Researcher: The target is an ORC1/DEAH AAA+ ATPase domain-containing protein from Alphaproteobacteria.

Target sequence: MDMSDTAPPVNSTIAPLTNVALFGSVMARLVERPRHLPGLGLFYGFSGYGKTFAARYAANKHRAYYLEVGESWTKAKFLRALLAELGRQPRGTAADMVEQAIEALALVTRPVIVDECDHIIRRGYLETLREVHDKSGAPMALIGEELAPSLIAQRSERVHNRILVAEAAQPMSVDDAAVLARLYHPGLALAPDLLEALVRASGGRARRVAVNLQKVADEAAVQGWGAVDAATWGARELYTGQVPGRRRAE

Starting minibinder: SNASRNHKALLEVVGEFLEDIKAAFEAFKASGNTDPKIRLQNKLELEMLIEILLNVLRKWKKKVDPEDKEVIQMYKDLIQEYEDLLAEVQAFFA

Co-folded model of the target and the binder:
């Protein structure tokens, strides 16, 4: 959604979403850790909880290196992407690229954020992450799905033992939804009762809240509303993210 | 403890948001803007930001080990700073 054509809100640079604060605390723990302690962090939760927004906010604040891991990435592709983010020309084999990454990260104090780390878990190169962290000392925050902590523990005792802090991303609250509403639709006033209904329908998923906010904004534009409450919205539908239910045998 | 350090990290982050909100409030005051629509918009936005972070602080304070008196006091202090800022905002826009 492009909000650049509306009047900027006063608070457009302040985004105190719950998950921004929580991921910020993970980053603070990692950056401020005594250097003899392990420096991996984990932020995990269901798809759509807004983990990527929190990660990009923190990357900006900490000048962190940010990587979003692709589903099809091999270890070599991950290392090339990491080196590109570090401003280095990849050279040689994967083993050579590991050494390059370690050397580059050892020279800086900036943390690394690895978003979509589930793809690393599935492809089986978690040990490469551990080696880069151990030998460079660079703090690394991993972002994954709800099962990431258990899958990491199952797949790599060494990575599991390097996790200094793990935080669960939270479903979006009504207060979080109010922040999103002001960021995306600053000219529209949504009443608390409607915001509650939006969050309930969305199951607390930021992506679904954003969709529902847009549905309300579109209808408000058609109807000429500057403000919307639950009574004004009436019996209109909200997006739940569920397909029509299957009939169940009794 | 690890739980204590997690709470302190959260307090640090929320404390940084407090300074950002204070800066936004001071910038609005310095603007000298007297348009009633713009004043109301800024009042509501500042109050919303403050209330969201107060709710975070109060919710996470409930999770603190009752024996961790230092962290409990850190939450109380930061909550008080947010409550004081809310009162200042409300007084300025009254």
């Amino acid at each position: 959604m492009d909000m650049s054509d509306t009047a900027p809100p006063v608070n457009s640079t302040i985004a105190p979403l719950t998950n921004v604060a929580l991921f910020g605390s993970v980053m603070a723990r990692l950056v401020e850790r005594p250097r003899h302690l392990p420096g991996l962090g984990l932020f995990y939760g269901f798809s759509g909880y807004g983990k990527t927004f929190a990660a990009r906010y923190a990357a900006n604040k900490h000048r962190a290196y940010y990587l979003e891991v692709g589903e099809s990435w091999t270890k070599a592709k991950f290392l090339r992407a990491l080196l590109a983010e570090l401003g280095r020309q990849p050279r040689g084999t994967a083993a050579d690229m590991v050494e390059q990454a370690i050397e580059a990260l050892a020279l800086v104090t900036r943390p690394v954020i690895v978003d979509e780390c589930d793809h690393i878990i599935r492809r089986g190169y978690l040990e490469t992450l551990r080696e880069v962290h151990d030998k460079s000392g660079a703090p690394m925050a991993l972002i994954g799905e709800e099962l990431a902590p258990s899958l990491i523990a199952q797949r790599s005792e060494r990575v599991h033992n390097r996790i200094l802090v793990a935080e669960a991303a939270q479903p979006m609250s009504v207060d979080d939804a109010a922040v999103l509403a002001r960021l995306y639709h600053p000219g529209l006033a949504l009443a608390p009762d409607l915001l509650e209904a939006l969050v309930r329908a969305s199951g607390g998923r930021a992506r679904r809240v954003a969709v529902n906010l847009q549905k309300v904004a579109d209808e408000a534009a058609v109807q000429g509303w500057g403000a919307v409450d639950a009574a004004t919205w009436g019996a209109r539908e909200l997006y739940t993210g569920q397909v029509p239910g299957r009939r169940r045998a009794e | 403890s690890n739980a204590s350090r997690n709470h302190k990290a959260l307090l640090e982050v929320v404390g940084e948001f407090l300074e950002d909100i204070k800066a936004a409030f001071e910038a609005f005051k310095a603007s000298g803007n007297t348009d009633p629509k713009i004043r109301l918009q800024n009042k509501l936005e500042l109050e919303m930001l403050i209330e969201i972070l107060l709710n975070v602080l109060r919710k996470w304070k409930k999770k603190v080990d009752p024996e961790d008196k230092e962290v409990i006091q850190m939450y109380k202090d930061l909550i008080q700073e947010y409550e004081d800022l809310l009162a200042e905002v409300q007084a300025f826009f009254a």

Modeller: All structures and outcomes here are computed rather than measured, with each effect judged by comparing predicted interfaces.

Researcher: The first step is L53V, in the binder's second helix, where Leu53 rests against target Pro16. What happens?

Modeller: It is strongly disfavored by the calculation, and the binder no longer has a reliable placement. Valine is shorter and less suited to a helix, so it may fall short of the target or unsettle the binder.

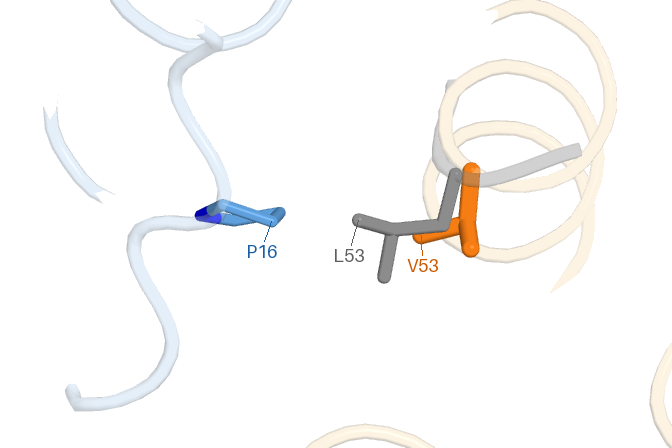
L53V is overlaid on the earlier pose, with the old side chain gray, the new one orange and target Pro16 blue. These views use one predicted model apiece and draw its polar contacts as dashes; only those that persist from model to model count as bonds in the text.

Researcher: What about A9H, in the first helix? Binder Ala9 sits against target Ser25 and Arg29.

Modeller: That is predicted to weaken binding. His9 touches target Ala28 and Arg29 and hydrogen-bonds to Glu32, but binder Phe17 loses target Ile14 and Ala15. The bulkier side chain may disturb packing further along the helix.

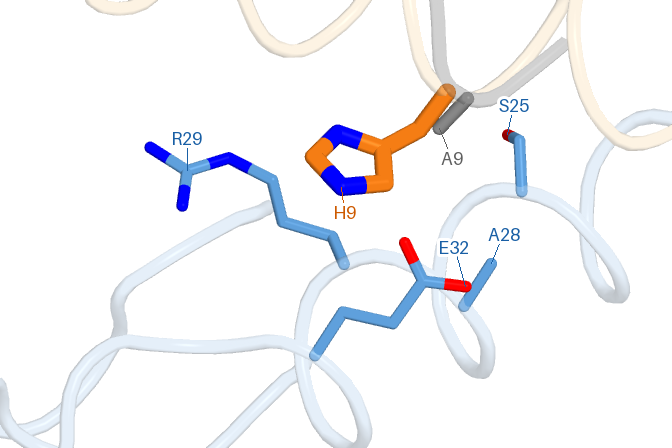
A9H is shown with target Ser25, Ala28, Arg29 and Glu32.

Researcher: Next come F17V and V56E together. Binder Phe17 contacts target Ile14, Ala15, Pro16, Val20, Ala21 and Tyr57, while binder Val56 grazes target Thr18.

Modeller: The pair comes out far behind in the prediction, with no dependable bound arrangement. Lost hydrophobic bulk or a poorly accommodated charge could be responsible, but the two cannot be separated.

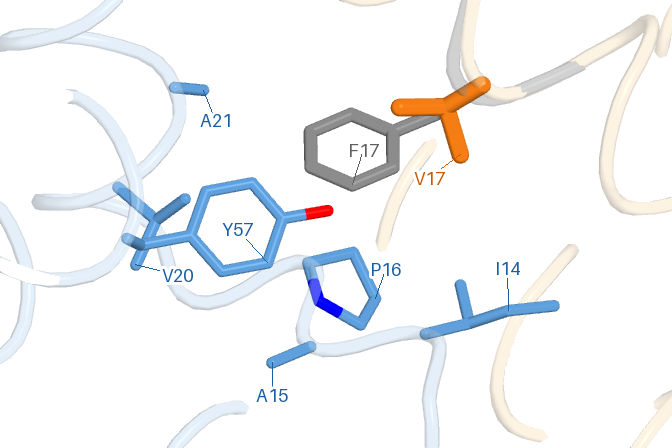
F17V is overlaid on the earlier pose near target Ile14, Pro16, Val20 and Tyr57.

Researcher: And R5Q with L10S? Binder Arg5 lies against target Arg29, and binder Leu10 against target Ala21 and Ser25.

Modeller: This variant underperforms badly in silico, and its position on the target is uncertain. Trading leucine for a small polar residue plausibly removes useful packing, although R5Q may contribute.

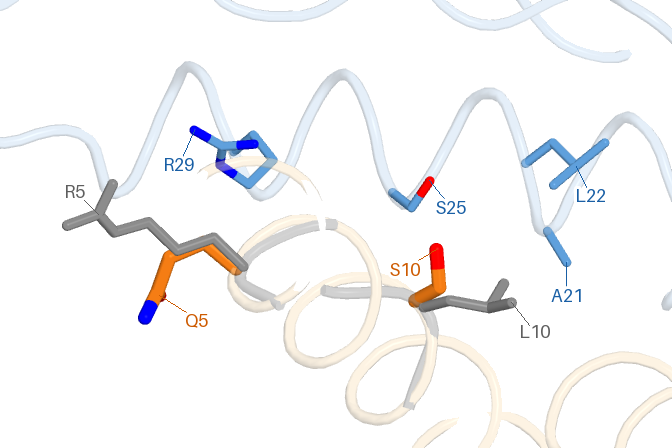
L10S and R5Q are overlaid on the earlier pose beside target Ala21, Leu22, Ser25 and Arg29.

Researcher: Binder Val13 meets target Ala21, Gly24 and Ser25. How does V13K fare?

Modeller: It is predicted to bind far more weakly, so the starting sequence remains the best design so far. The binder docks differently, and Lys13 finds no lasting partner. A long, charged side chain probably fits poorly against these small residues.

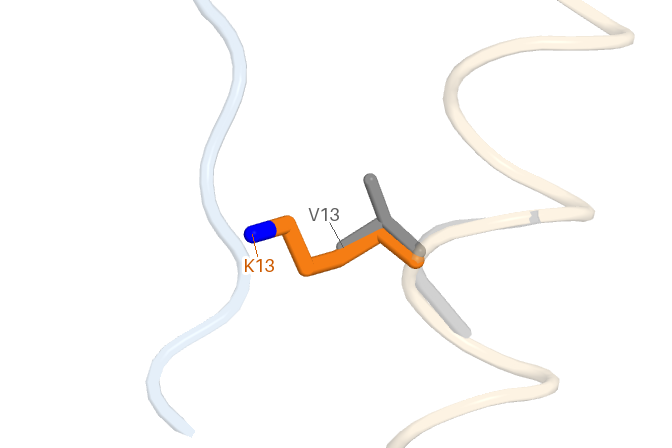
V13K is shown with the old binder overlaid on the new pose and no target residue close enough to draw.

Researcher: The next step combines E12K and E45T. Binder Glu12 is near target Glu32, while binder Glu45 touches target Arg182 and hydrogen-bonds to the backbone of target Val10.

Modeller: The calculation strongly favors this pair, and both replacements are carried forward. Lys12 forms a salt bridge with target Glu32, whereas Thr45 only brushes target Arg182. Binder Ile52 also gains target Pro16, Leu17 and Asp176. Turning repulsion into attraction is the likeliest explanation, though this step does not isolate it.

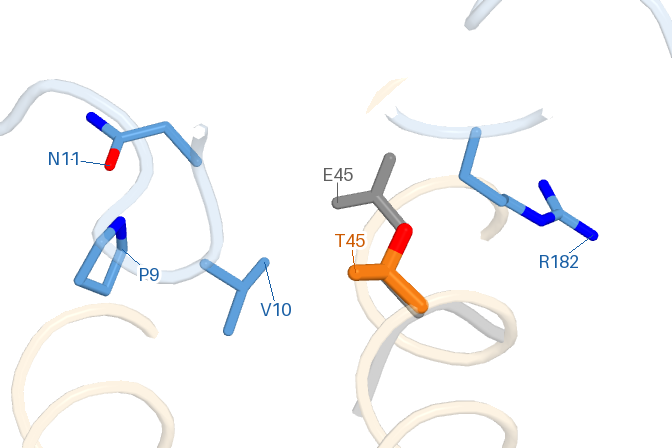
E45T is shown with target Pro9, Val10, Asn11 and Arg182.

Researcher: On that background, what does F17L do? Binder Phe17 now touches target Ala15, Pro16, Val20, Ala21 and Tyr57.

Modeller: It is predicted to strengthen binding and joins the best design so far. The leucine keeps only target Tyr57, but the binder shifts, bringing its Leu44 against target Leu183 and Tyr184 while giving up some other contacts. A smaller, still hydrophobic side chain may let the helices settle better overall.

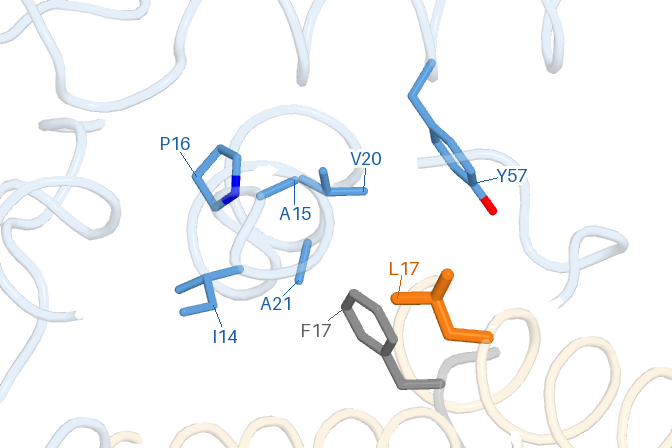
F17L is shown among target Ile14, Ala15, Pro16, Val20, Ala21 and Tyr57.

Researcher: Binder Thr45 now just skims target Tyr184. What if T45E restores the glutamate?

Modeller: The two come out about level in the prediction, so threonine stays. Glu45 contacts target Asn11 to no evident benefit. This suggests that E12K supplied most of the gain in its pair, although the pose has since moved.

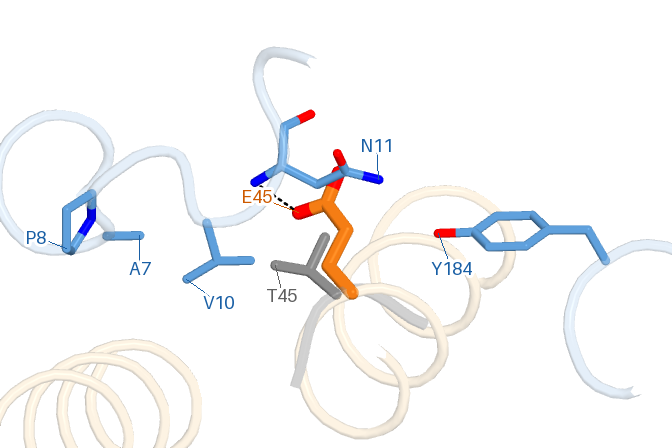
T45E is shown with target Ala7, Pro8, Val10, Asn11 and Tyr184.

Researcher: Binder Glu16 makes a salt bridge with target Lys61. What follows from E16D?

Modeller: Predicted binding is essentially unchanged, and Glu16 is kept. The shorter aspartate has no consistent contact, but binder Asp20 takes over the bridge to target Lys61, which may compensate.

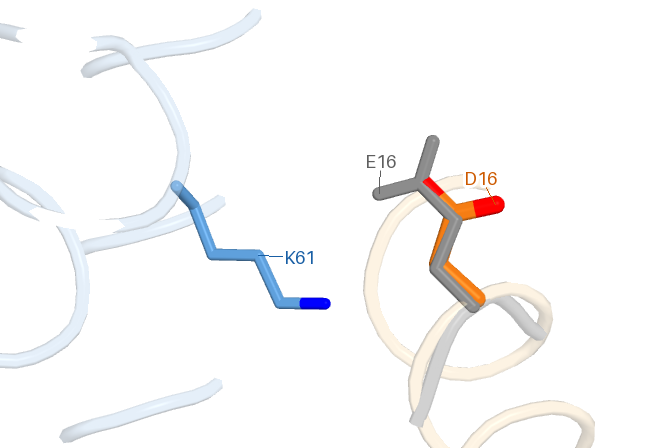
E16D is shown with target Lys61.

Researcher: How about V13I with T45Y? Binder Val13 lies against target Ala21 and Gly24, and binder Thr45 hardly reaches target Tyr184.

Modeller: Together they are predicted to weaken binding greatly. Ile13 keeps the same partners, and Tyr45 only grazes target Met3, Thr13 and Tyr184. The binder shifts, losing the packing of its Arg5 on target Arg29 and its Lys12 on target Glu32. Extra bulk at position 13 may wedge the helices apart, but the tyrosine could also be responsible.

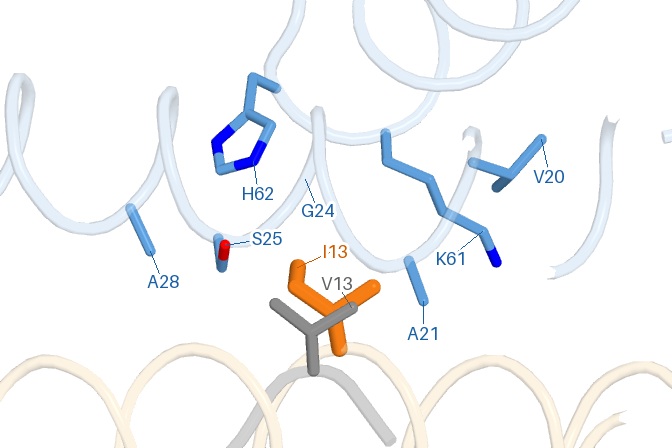
V13I is shown with nearby target residues including Val20, Ala21, Gly24 and Ser25.

Researcher: In the best design so far, binder Val56 rests on target Thr18. Does V56L matter?

Modeller: It performs about the same in silico, so valine remains. Leu56 touches the same threonine, and its extra carbon apparently adds little.

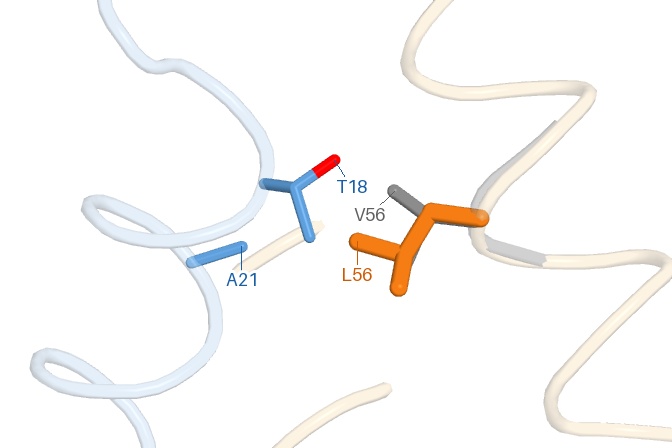
V56L is shown with target Thr18 and Ala21.

Researcher: Binder Asn2 and Asn6 both hydrogen-bond to target Arg29. What do N2W and N6Y do together?

Modeller: They come out behind in the prediction. Trp2 has no stable partner, while Tyr6 lies against target Arg29 and hydrogen-bonds to target Glu167. Among other changes, binder Leu10 loses target Ala21. The rings may not repay the lost hydrogen bonds to the arginine, though neither replacement can be blamed alone.

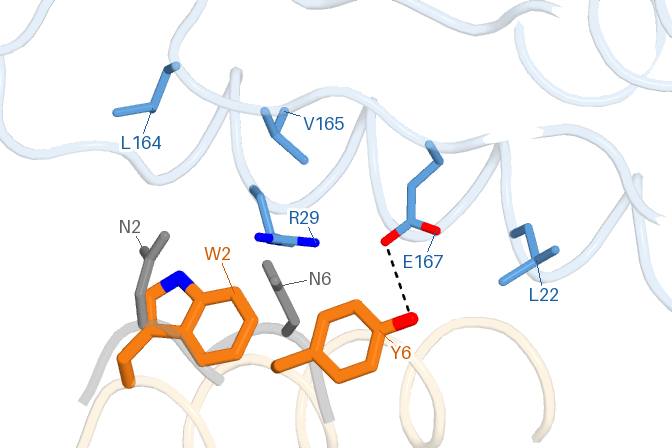
N6Y and N2W are shown with target Leu22, Arg29, Leu164, Val165 and Glu167.

Researcher: And N2D with R5E? Binder Asn2 hydrogen-bonds to target Arg29, and binder Arg5 touches that residue despite their like charges.

Modeller: The calculation has no real preference, so neither is adopted. Asp2 forms a salt bridge with target Arg29, and Glu5 keeps the packing without the repulsion. The contacts do not explain why this brings no gain.

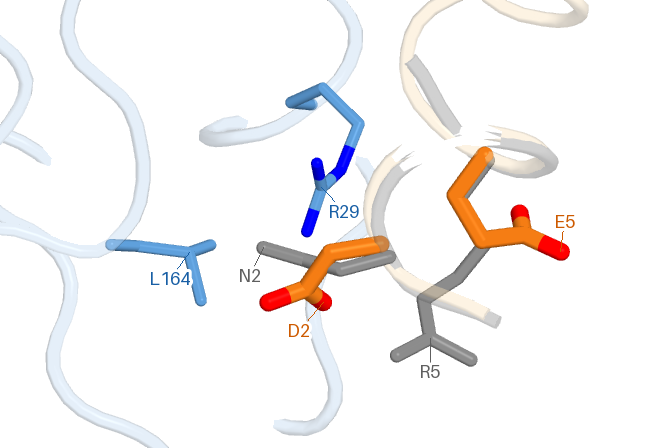
R5E and N2D are shown with target Arg29 and Leu164.

Researcher: Binder Leu53 now sits against the target's Leu17. What is the effect of L53G?

Modeller: The variant is predicted to bind more weakly. Gly53 scarcely reaches that leucine, and the binder shifts. Its Trp60 loses target Gln170, and its Asp20 replaces Glu16 in bridging to target Lys61. As with valine, shorter reach and a poorer fit to a helix are plausible causes.

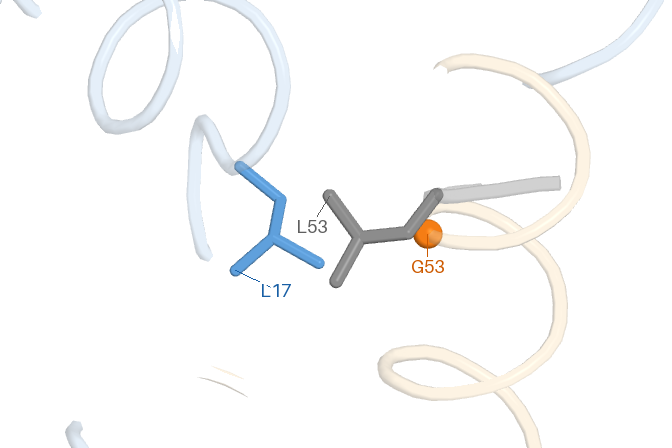
L53G is shown with target Leu17.

Researcher: Which design ranks best overall?

Modeller: The one carrying E12K, F17L and E45T, which comes out far ahead of the start in the prediction and has a confidently modelled interface.

Final sequence: SNASRNHKALLKVVGELLEDIKAAFEAFKASGNTDPKIRLQNKLTLEMLIEILLNVLRKWKKKVDPEDKEVIQMYKDLIQEYEDLLAEVQAFFA

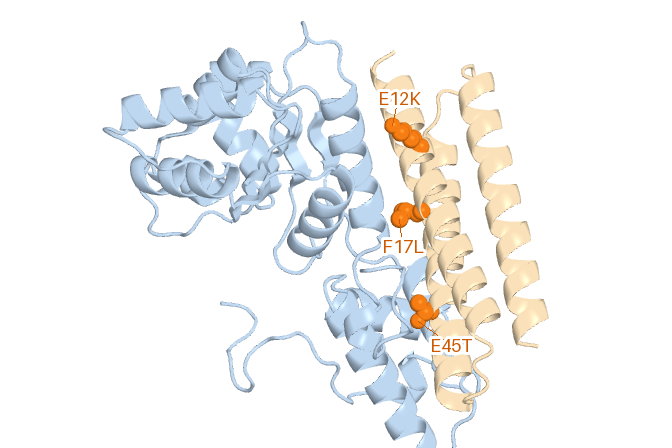
The whole final complex is shown with the target pale blue, the binder pale orange and the side chains that differ from the start as orange spheres.

Researcher: What does this target want from a binder?

Modeller: The predictions favor two helices with closely fitted hydrophobic side chains and complementary charges alongside. On the binder's first helix, Ala9, Leu10 and Val13 cover target Ala21, Gly24 and Ser25. Position 17, against target Tyr57, does better with leucine than phenylalanine. A positive residue at 12 appears to suit target Glu32, an acid at 16 or 20 pairs with target Lys61, and small polar residues at 2 and 6 engage target Arg29.

On the second helix, the predictions favor keeping leucine at 53, which joins binder Leu49 and Ile52 around target Leu17. Binder Leu44 on target Leu183 and Tyr184, and binder Trp60 on target Leu22, extend the modelled interface, though neither is varied here. Position 45 accepts threonine or glutamate, and 56 valine or leucine.

The calculation disfavors histidine at 9, lysine at 13 and shortening at 53. With less certainty, because they come in pairs, it also argues against F17V with V56E, R5Q with L10S, V13I with T45Y, and aromatic rings at 2 and 6.